Antibody substitutions at the surface of TonB

The surface we are looking at lies on the C-terminal domain of TonB from Campylobacter coli. Our antibody Fv covers a short, largely hydrophobic loop and the helices around it, which carry both acidic and basic side chains.

The target sequence is: EFLKEIKSAIDEALIYPRQARKMRMSGEVLVEFTWTKEKKLENLKILKPSKYDFLNKSALETIRIASKKFPQYEKTFHIKIPLVYKLS

The starting antibody is: VH: EVQLVQSGAEVKKPGSSVKVSCKASGGTFSDYAISWVRQAPGQGLEWMGVIDPRSGDTNYAQKFQGRVTITADESTSTAYMELSSLRSEDTAVYYCARARYKQSGFYALAYWGQGTLVTVSS VL: NFMLTQPHSVSESPGKTVTISCTRSSGNNDLYFFQWYQQRPGSAPTTVIYDDDERSSGVPDRFSGSIDSSSNSASLTISGLKTEDEADYYCQSLDYSDMILVFGGGTKLTVL

Co-folded model of the target and the binder:
């Protein structure tokens, strides 16, 4: 339930970086972070990087932006989630 | 080909609400974000907000937060924009516009509806 | 949070070249693309340039887009001007911090 809300916020904030789209970089970045009951984003890091630094940096930034819209919950969550960059 | 067809012109009194529709054809409706952009007479384009039709998630420009509601009906491939507590300065042409890309595509508008004139007068 | 500044109007003769500027007030312009929209009098906007320099389908190659990161700006260049190019032109980019789209104020192009 909370994972659906978190994923929705992340998907909405996921914007292809200019250089990555222009150079047709695609891939997946697995990130990990903690969302505390006090609405704090902690321990944000990459568990499994893509081949491309632009995507890796974008994934971390996407979590920071999306977290501004994460709901407040009554408990702390530890989250691992892939960000998928696929050219359309 | 992608087409966005909007509902017809409306005349409204101050304090009322308006709901404009935007029917999409020629593509997969739920895959693309829909933005709403308005233009007051003689003025420039002003972005109001966006919806992801698949999730129903929205984001609104701060100016309209609290007065605008954007919705989508996947079964009819139609997006809606409702603006409440209308004032004379809300007189404008309201456009819907579809994103260029599925993922990460909201930033670029590819197709535009024909516009809907909403006139707010007493 | 930023603004996009365009000249209010530009004019030029048929057959000539015009360049319309779009300057971002703050931040780096290097992360997100600029778009350009054309609006002829009485008509809905249409997209002429996306992703800085890509032409929409059907847009003649005399329309071109560019960016200049050092001046935090984008430009729309129209060569071989025709009377049909007379329109308002808007630049647009993403404000990622708030997840909103920002339009420039628009430029009225007159072809005399």
């Amino acid at each position: 339930e909370f994972l659906k809300e978190i994923k929705s916020a992340i998907d909405e904030a996921l914007i292809y970086p200019r250089q990555a789209r222009k150079m047709r970089m695609s891939g997946e970045v697995l990130v990990e972070f903690t969302w505390t009951k006090e609405k704090k984003l902690e321990n944000l890091k990459i568990l499994k990087p893509s081949k491309y630094d632009f995507l890796n940096k974008s994934a971390l930034e996407t979590i920071r932006i999306a977290s501004k819209k994460f709901p407040q919950y009554e408990k702390t969550f530890h989250i691992k989630i892939p960000l998928v960059y696929k050219l359309s | 080909e992608v087409q966005l067809v909007q509902s017809g012109a409306e005349v409204k009194k101050p304090g009322s609400s308006v709901k404009v529709s935007c029917k999409a054809s020629g593509g997969t409706f739920s895959d693309y974000a829909i933005s709403w952009v308005r233009q007051a007479p003689g003025q420039g384009l002003e972005w109001m907000g966006v919806i992801d039709p698949r999730s129903g998630d929205t984001n609104y420009a701060q100016k309209f937060q609290g007065r605008v509601t954007i919705t989508a009906d996947e079964s009819t491939s139609t997006a809606y924009m409702e603006l409440s507590s209308l004032r004379s300065e809300d007189t404008a042409v309201y456009y819907c516009a579809r994103a260029r890309y599925k993922q990460s595509g909201f930033y670029a508008l590819a197709y535009w509806g024909q516009g809907t004139l909403v006139t707010v007068s007493s | 949070n930023f603004m996009l500044t365009q000249p209010h109007s530009v004019s030029e003769s048929p057959g000539k070249t015009v360049t319309i500027s779009c300057t971002r007030s703050s931040g780096n312009n290097d992360l997100y693309f600029f778009q350009w929209y054309q609006q002829r009098p009485g008509s809905a906007p249409t997209t002429v340039i996306y992703d800085d320099d890509e032409r929409s389908s059907g847009v003649p190659d005399r329309f071109s887009g560019s960016i200049d990161s050092s001046s935090n700006s984008a430009s729309l260049t129209i060569s071989g001007l025709k009377t049909e190019d007379e329109a308002d032109y808007y630049c647009q980019s993403l404000d990622y911090s708030d997840m909103i789209l920002v339009f420039g104020g628009g430029t009225k192009l007159t072809v005399l």

All the structures and binding outcomes here come from computation, and none has been measured. Antibody residues carry HC or LC, for heavy or light chain, and are numbered sequentially along each chain. Residues without a prefix belong to TonB. Each variant is built on the best design so far, the incumbent, and judged against it.

We begin with HC Asp57→Arg + HC Thr58→Asn + LC Met99→Ile. In CDR-H2, the aspartate hydrogen-bonds to Ser8 and sits against the similarly charged Glu12, while the threonine grazes Lys69. The methionine, in CDR-L3, rests on Ala13 and Ile65. Predicted binding is stronger, and this becomes the incumbent. HC Arg57 forms a salt bridge with Glu12, and the other two positions keep their partners. Relief of charge repulsion is the likely reason, though no substitution is tested alone.

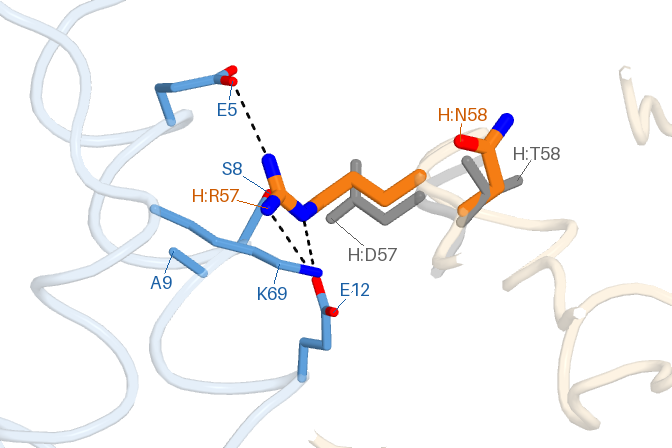
HC Asp57→Arg + HC Thr58→Asn, with old side chains in gray, new ones in orange, and target residues including Ser8, Glu12 and Lys69 in blue. Each close-up shows one of several predicted models, with close polar atoms joined by dashes; the text counts only contacts that most of the models share.

Next comes HC Asn59→Asp + HC Ser104→Tyr + HC Phe106→Leu. The asparagine hydrogen-bonds to Lys69. In CDR-H3, the serine bonds to the Leu14 backbone and touches Ile15 and Tyr16, and the phenylalanine leans on Ile15. This variant is a far poorer predicted binder. The model cannot place it reliably, so we have no contacts to explain the loss.

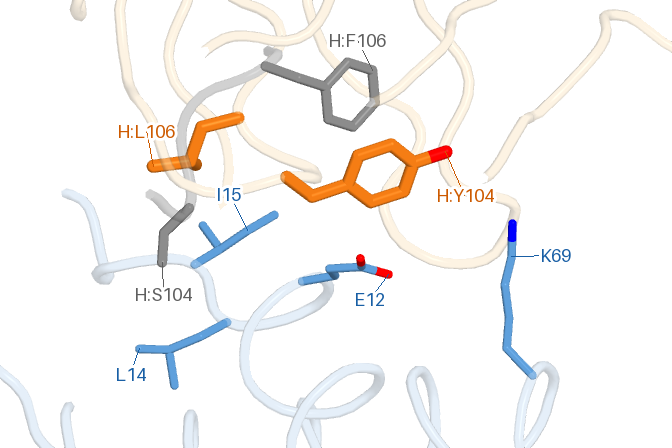
HC Ser104→Tyr + HC Phe106→Leu near Leu14 and Ile15, with the old binder laid onto the new pose.

Now consider HC Arg57→Asn + HC Ser104→Phe + LC Tyr96→Val. The arginine pairs with Glu12, and the serine holds the Leu14 backbone. The tyrosine lies across Ala13, Ile15, Glu61 and Ile65, hydrogen-bonding to Thr62 and the Ala13 backbone. The modelled interaction gets weaker. The antibody shifts, the salt bridge goes, the phenylalanine settles on Leu14 and Tyr16, and the valine finds no lasting partner. Lost tyrosine contacts and added CDR-H3 bulk may both contribute.

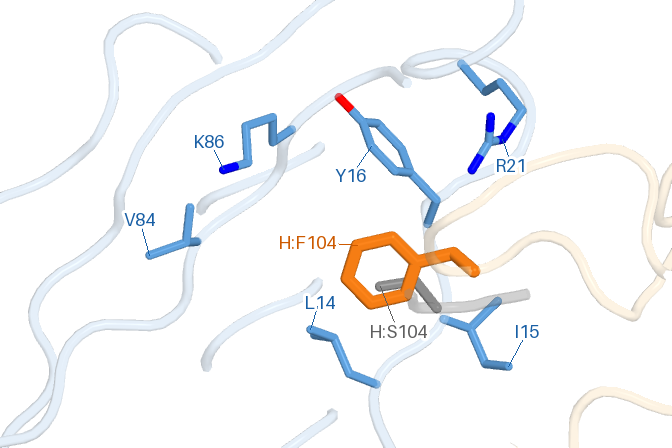
HC Ser104→Phe beside Leu14, Tyr16 and Arg21.

In HC Arg57→Asn + HC Tyr101→Arg + LC Tyr96→Ile, the same arginine and light-chain tyrosine change, along with a CDR-H3 tyrosine that rests on Arg21. The set is computed to be strongly unfavorable. HC Arg101 puts a positive charge beside Arg21, the asparagine bonds only to Ser8, and the isoleucine reaches Ile15 and Ile65 without hydrogen bonds. Repulsion plausibly compounds the lost polar contacts.

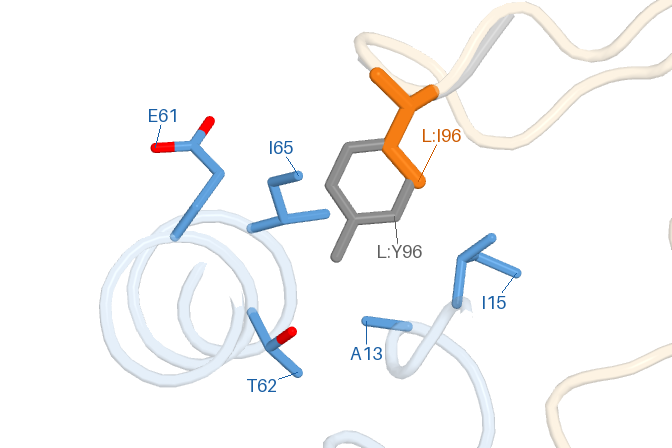
LC Tyr96→Ile among Ala13, Ile15, Thr62 and Ile65.

Take HC Arg57→Asn + HC Ser104→Phe + LC Phe33→Trp + LC Tyr96→Trp. Alongside the familiar contacts with Glu12, Leu14 and Ala13, this alters a CDR-L1 ring lying against Arg18, Arg21 and Lys22. These substitutions are predicted to diminish binding sharply. No trustworthy pose emerges, so crowding by three larger side chains is only a guess.

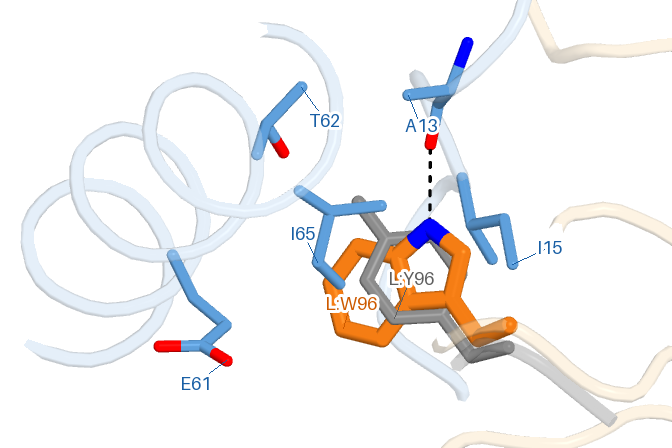
LC Tyr96→Trp with Ala13, Ile15, Glu61 and Ile65.

We turn to HC Asp52→Phe + LC Phe33→Tyr. The CDR-H2 aspartate has no steady partner, and the phenylalanine is that ring against the basic patch. The pair is predicted to boost binding and is carried forward. HC Phe52 lies against Glu12. LC Tyr33 touches Ile15 and hydrogen-bonds to Arg21 and the backbones of Tyr16 and Arg18. The added hydroxyl probably helps anchor the ring, although removing another acid near Glu12 could matter as much.

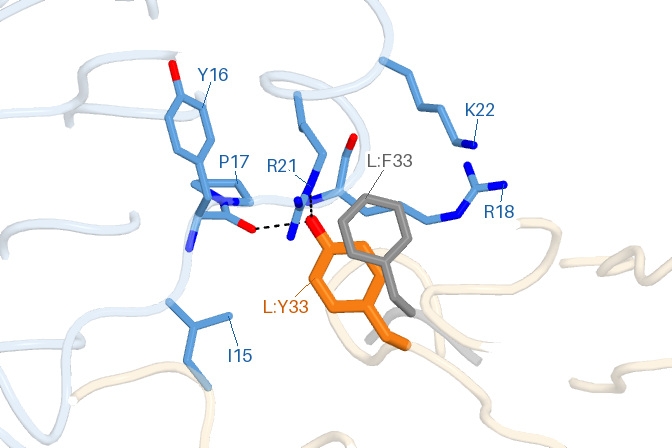
LC Phe33→Tyr beside Ile15, Tyr16, Arg18 and Arg21.

On that incumbent we have HC Phe52→Asn + HC Arg57→Asn + LC Tyr96→Phe. Both heavy-chain residues contact Glu12, and the tyrosine still bonds to the Ala13 backbone. Predicted binding is much weaker, with no dependable structure to inspect. Losing the ring over Glu12 or the tyrosine hydroxyl could be responsible.

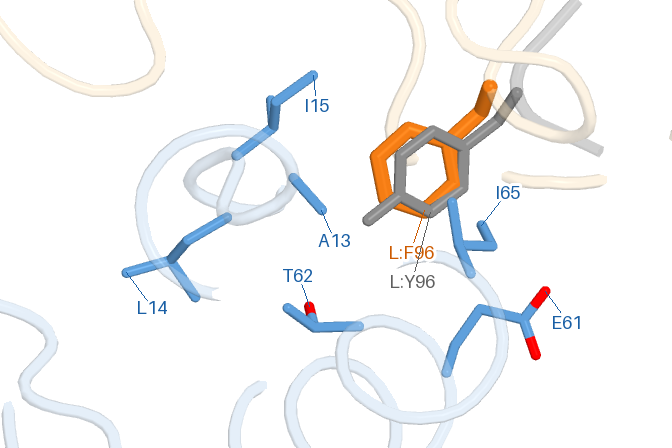
LC Tyr96→Phe near Ala13, Ile15 and Ile65.

What about HC Arg57→Asn + LC Leu31→Tyr? Besides pairing with Glu12, the arginine touches Ser8, Ala9 and Lys69, while the CDR-L1 leucine just brushes Pro17. Predicted binding is about the same, so the incumbent stays. The asparagine hydrogen-bonds to Glu12 and the tyrosine reaches Ser58, suggesting that the salt bridge is dispensable here.

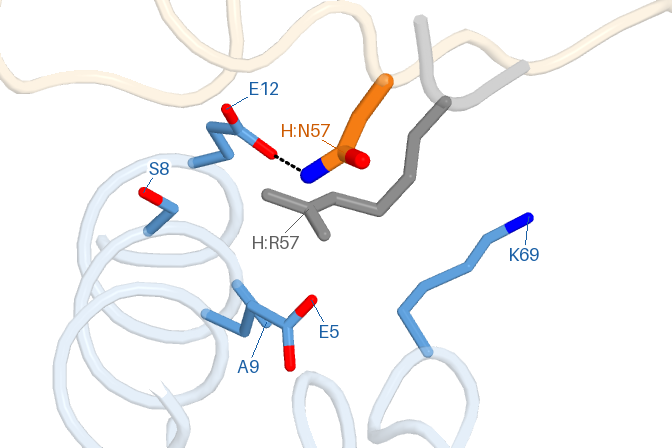
HC Arg57→Asn facing Ser8, Ala9 and Glu12.

The variant HC Arg57→His + HC Tyr101→Glu + LC Tyr96→Asn replaces that arginine, a tyrosine now skimming Arg21, and the tyrosine spanning Ala13, Ile15, Glu61 and Ile65. The modelled interaction hardly changes. Histidine hydrogen-bonds to Glu12, glutamate makes no stable contact, and asparagine retains only Ile15. The contacts do not readily explain why losing LC Tyr96 is tolerated.

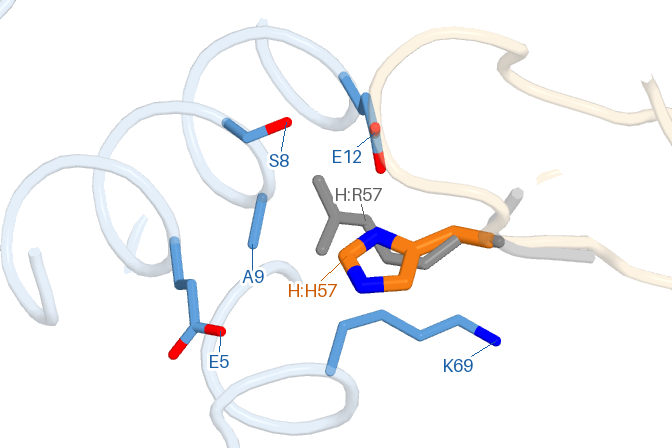
HC Arg57→His near Ala9, Glu12 and Lys69.

Next is HC Arg57→Asn + HC Asn58→Thr + LC Leu94→Asn + LC Ile99→Met. The arginine bridges to Glu12, and its neighbor's backbone bonds to Lys69. In CDR-L3, the leucine grazes Ile15 and the isoleucine meets Ile65. This is a better predicted binder, and it takes over as incumbent. HC Asn57 hydrogen-bonds to Glu12, LC Met99 spreads across Glu12, Ala13 and Ile65, and the other two positions keep their contacts. Elsewhere, LC Asp30 engages Pro17 and Arg18, while hydrogen bonds to the Ala13 and Leu14 backbones disappear. Broader packing may account for the gain, but we cannot credit one substitution.

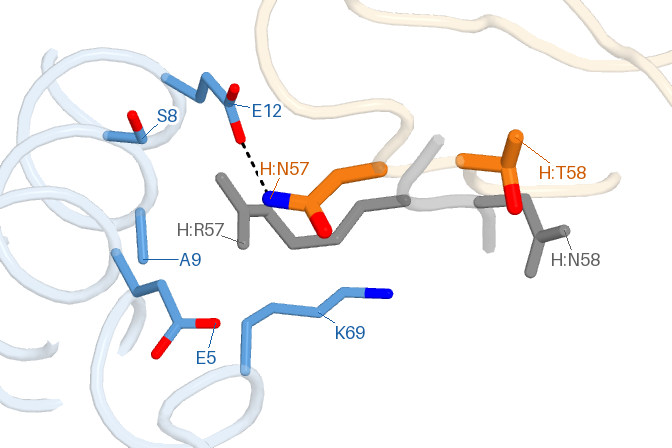
HC Arg57→Asn + HC Asn58→Thr beside Glu12 and Lys69.

Within CDR-H3, we have HC Gln103→Asn + HC Phe106→Thr + HC Tyr107→Glu. The glutamine skims Asp11 and Glu12, the phenylalanine brushes Glu12, and the tyrosine sits on Ile15. The combination is computed to be neutral. HC Glu107 keeps Ile15 and adds a salt bridge to Arg21, and HC Asn103 meets Asp11. Contacts lost with Lys69, Leu14 and Pro17 may offset those gains.

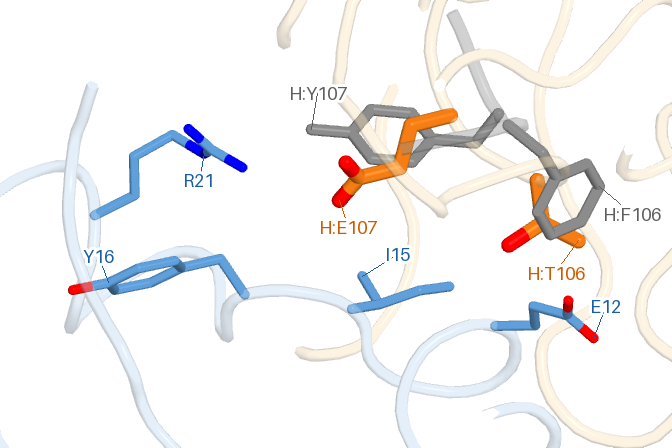
HC Tyr107→Glu + HC Phe106→Thr with Glu12, Ile15 and Arg21.

Then comes HC Gln103→Gly + LC Leu31→Phe + LC Asn94→Ala. The glutamine lightly touches Asp11 and Glu12, the leucine now rests on Ile15 and Pro17, and the asparagine grazes Ile15. The modelled interaction gets far weaker. The phenylalanine adds Ser58, but the alanine loses touch, and LC Asp30 gives up its packing against Pro17, Arg18 and Gln19. That loss, or a more flexible CDR-H3, might contribute, though the contacts hardly explain so large a drop.

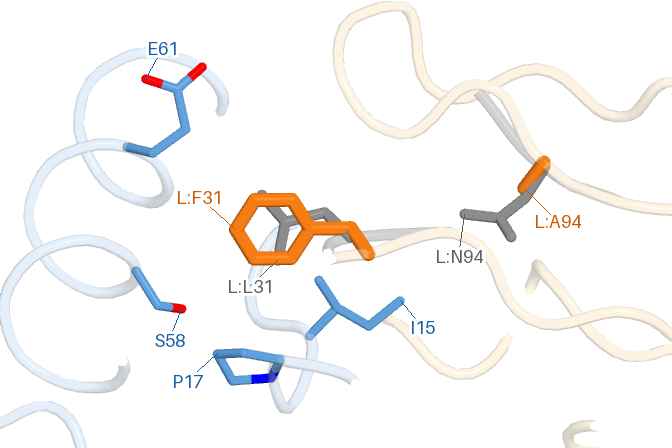
LC Leu31→Phe + LC Asn94→Ala near Ile15, Pro17 and Ser58.

With HC Ser55→Thr + LC Phe34→Thr, we change a serine bonded to Glu12 and a ring at the very edge of Arg18. Predicted binding holds level. HC Thr55 keeps the hydrogen bond, and LC Thr34 has no steady contact. Apparently either hydroxyl serves, and the ring adds little.

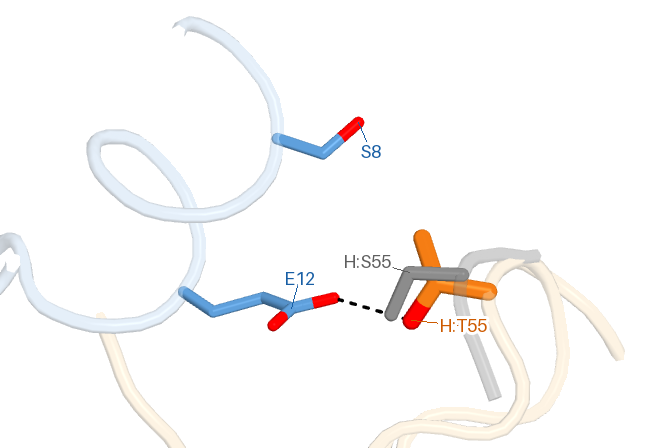
HC Ser55→Thr beside Ser8 and Glu12.

Consider HC Asn59→Tyr + HC Ser104→Ile + LC Leu31→Trp + LC Asp52→Glu. The asparagine bonds to Lys69, the serine touches Leu14, the leucine covers Ile15 and Pro17, and the CDR-L2 aspartate pairs with Arg18. The result is a comparable predicted binder. Tyrosine lies on Lys69, isoleucine meets Tyr16 and Arg21, tryptophan extends to Phe54 and Ser58, and glutamate bridges Arg18 and Lys22. Packing lost by HC Tyr107 and LC Asp30 perhaps cancels the extra reach.

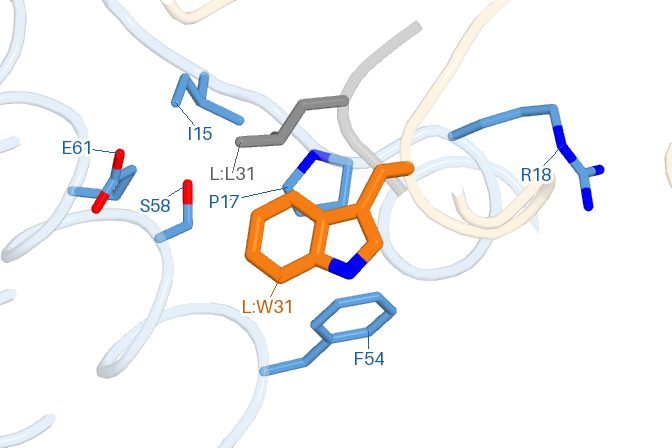
LC Leu31→Trp among Ile15, Pro17, Phe54 and Ser58.

Now take LC Tyr96→Val + LC Ser97→Phe. The tyrosine at this stage rests on Glu61 and Ile65, and the serine's backbone bonds to Lys68. Binding is predicted to stay much as it was. Valine keeps Ile65, while phenylalanine covers Glu61 and Ile65 and preserves the backbone bond. The new ring seems to stand in for its lost neighbor.

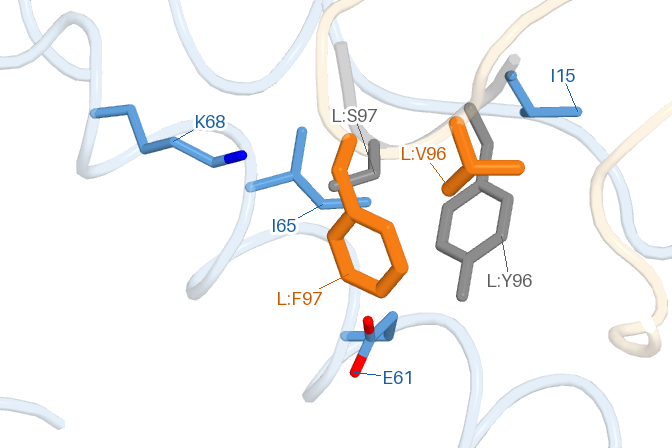
LC Ser97→Phe + LC Tyr96→Val against Glu61, Ile65 and Lys68.

The best design overall is therefore the standing incumbent, which differs from the start by HC Asp52→Phe + HC Asp57→Asn + LC Phe33→Tyr + LC Leu94→Asn. HC Thr58 and LC Met99 are back as they began. Its predicted binding is far stronger than the start's, and its interface is modelled with confidence.

Its sequence is: VH: EVQLVQSGAEVKKPGSSVKVSCKASGGTFSDYAISWVRQAPGQGLEWMGVIFPRSGNTNYAQKFQGRVTITADESTSTAYMELSSLRSEDTAVYYCARARYKQSGFYALAYWGQGTLVTVSS VL: NFMLTQPHSVSESPGKTVTISCTRSSGNNDLYYFQWYQQRPGSAPTTVIYDDDERSSGVPDRFSGSIDSSSNSASLTISGLKTEDEADYYCQSNDYSDMILVFGGGTKLTVL

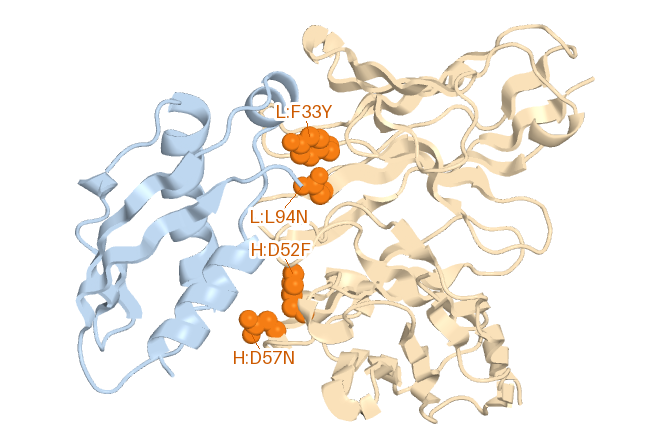
The whole final complex, with TonB in pale blue, the antibody in pale orange, and side chains that differ from the start as orange spheres.

So what does this target want? Around Glu12, the predictions favor a ring at HC 52 and hydrogen-bond donors at HC 55 and HC 57, with no need for a positive charge. Along the loop from Leu14 to Pro17, they favor packing by HC Ser104, HC Tyr107 and LC Leu31, with LC Tyr33 bonding to the target backbone and LC Asp30 close against Pro17 and Arg18. The basic patch of Arg18, Arg21 and Lys22 is met by acids at LC 51 to 53. Ile65 is covered by LC Met99 and a ring at LC 96 or LC 97.

The predictions argue against acids facing Glu12 and a positive charge beside Arg21. They also suggest caution with aromatic residues at HC 104 and with replacing LC Tyr96, although these were only ever changed alongside other positions. Extra contacts alone are no guide to stronger predicted binding, since a gain in one loop often comes with a loss in another.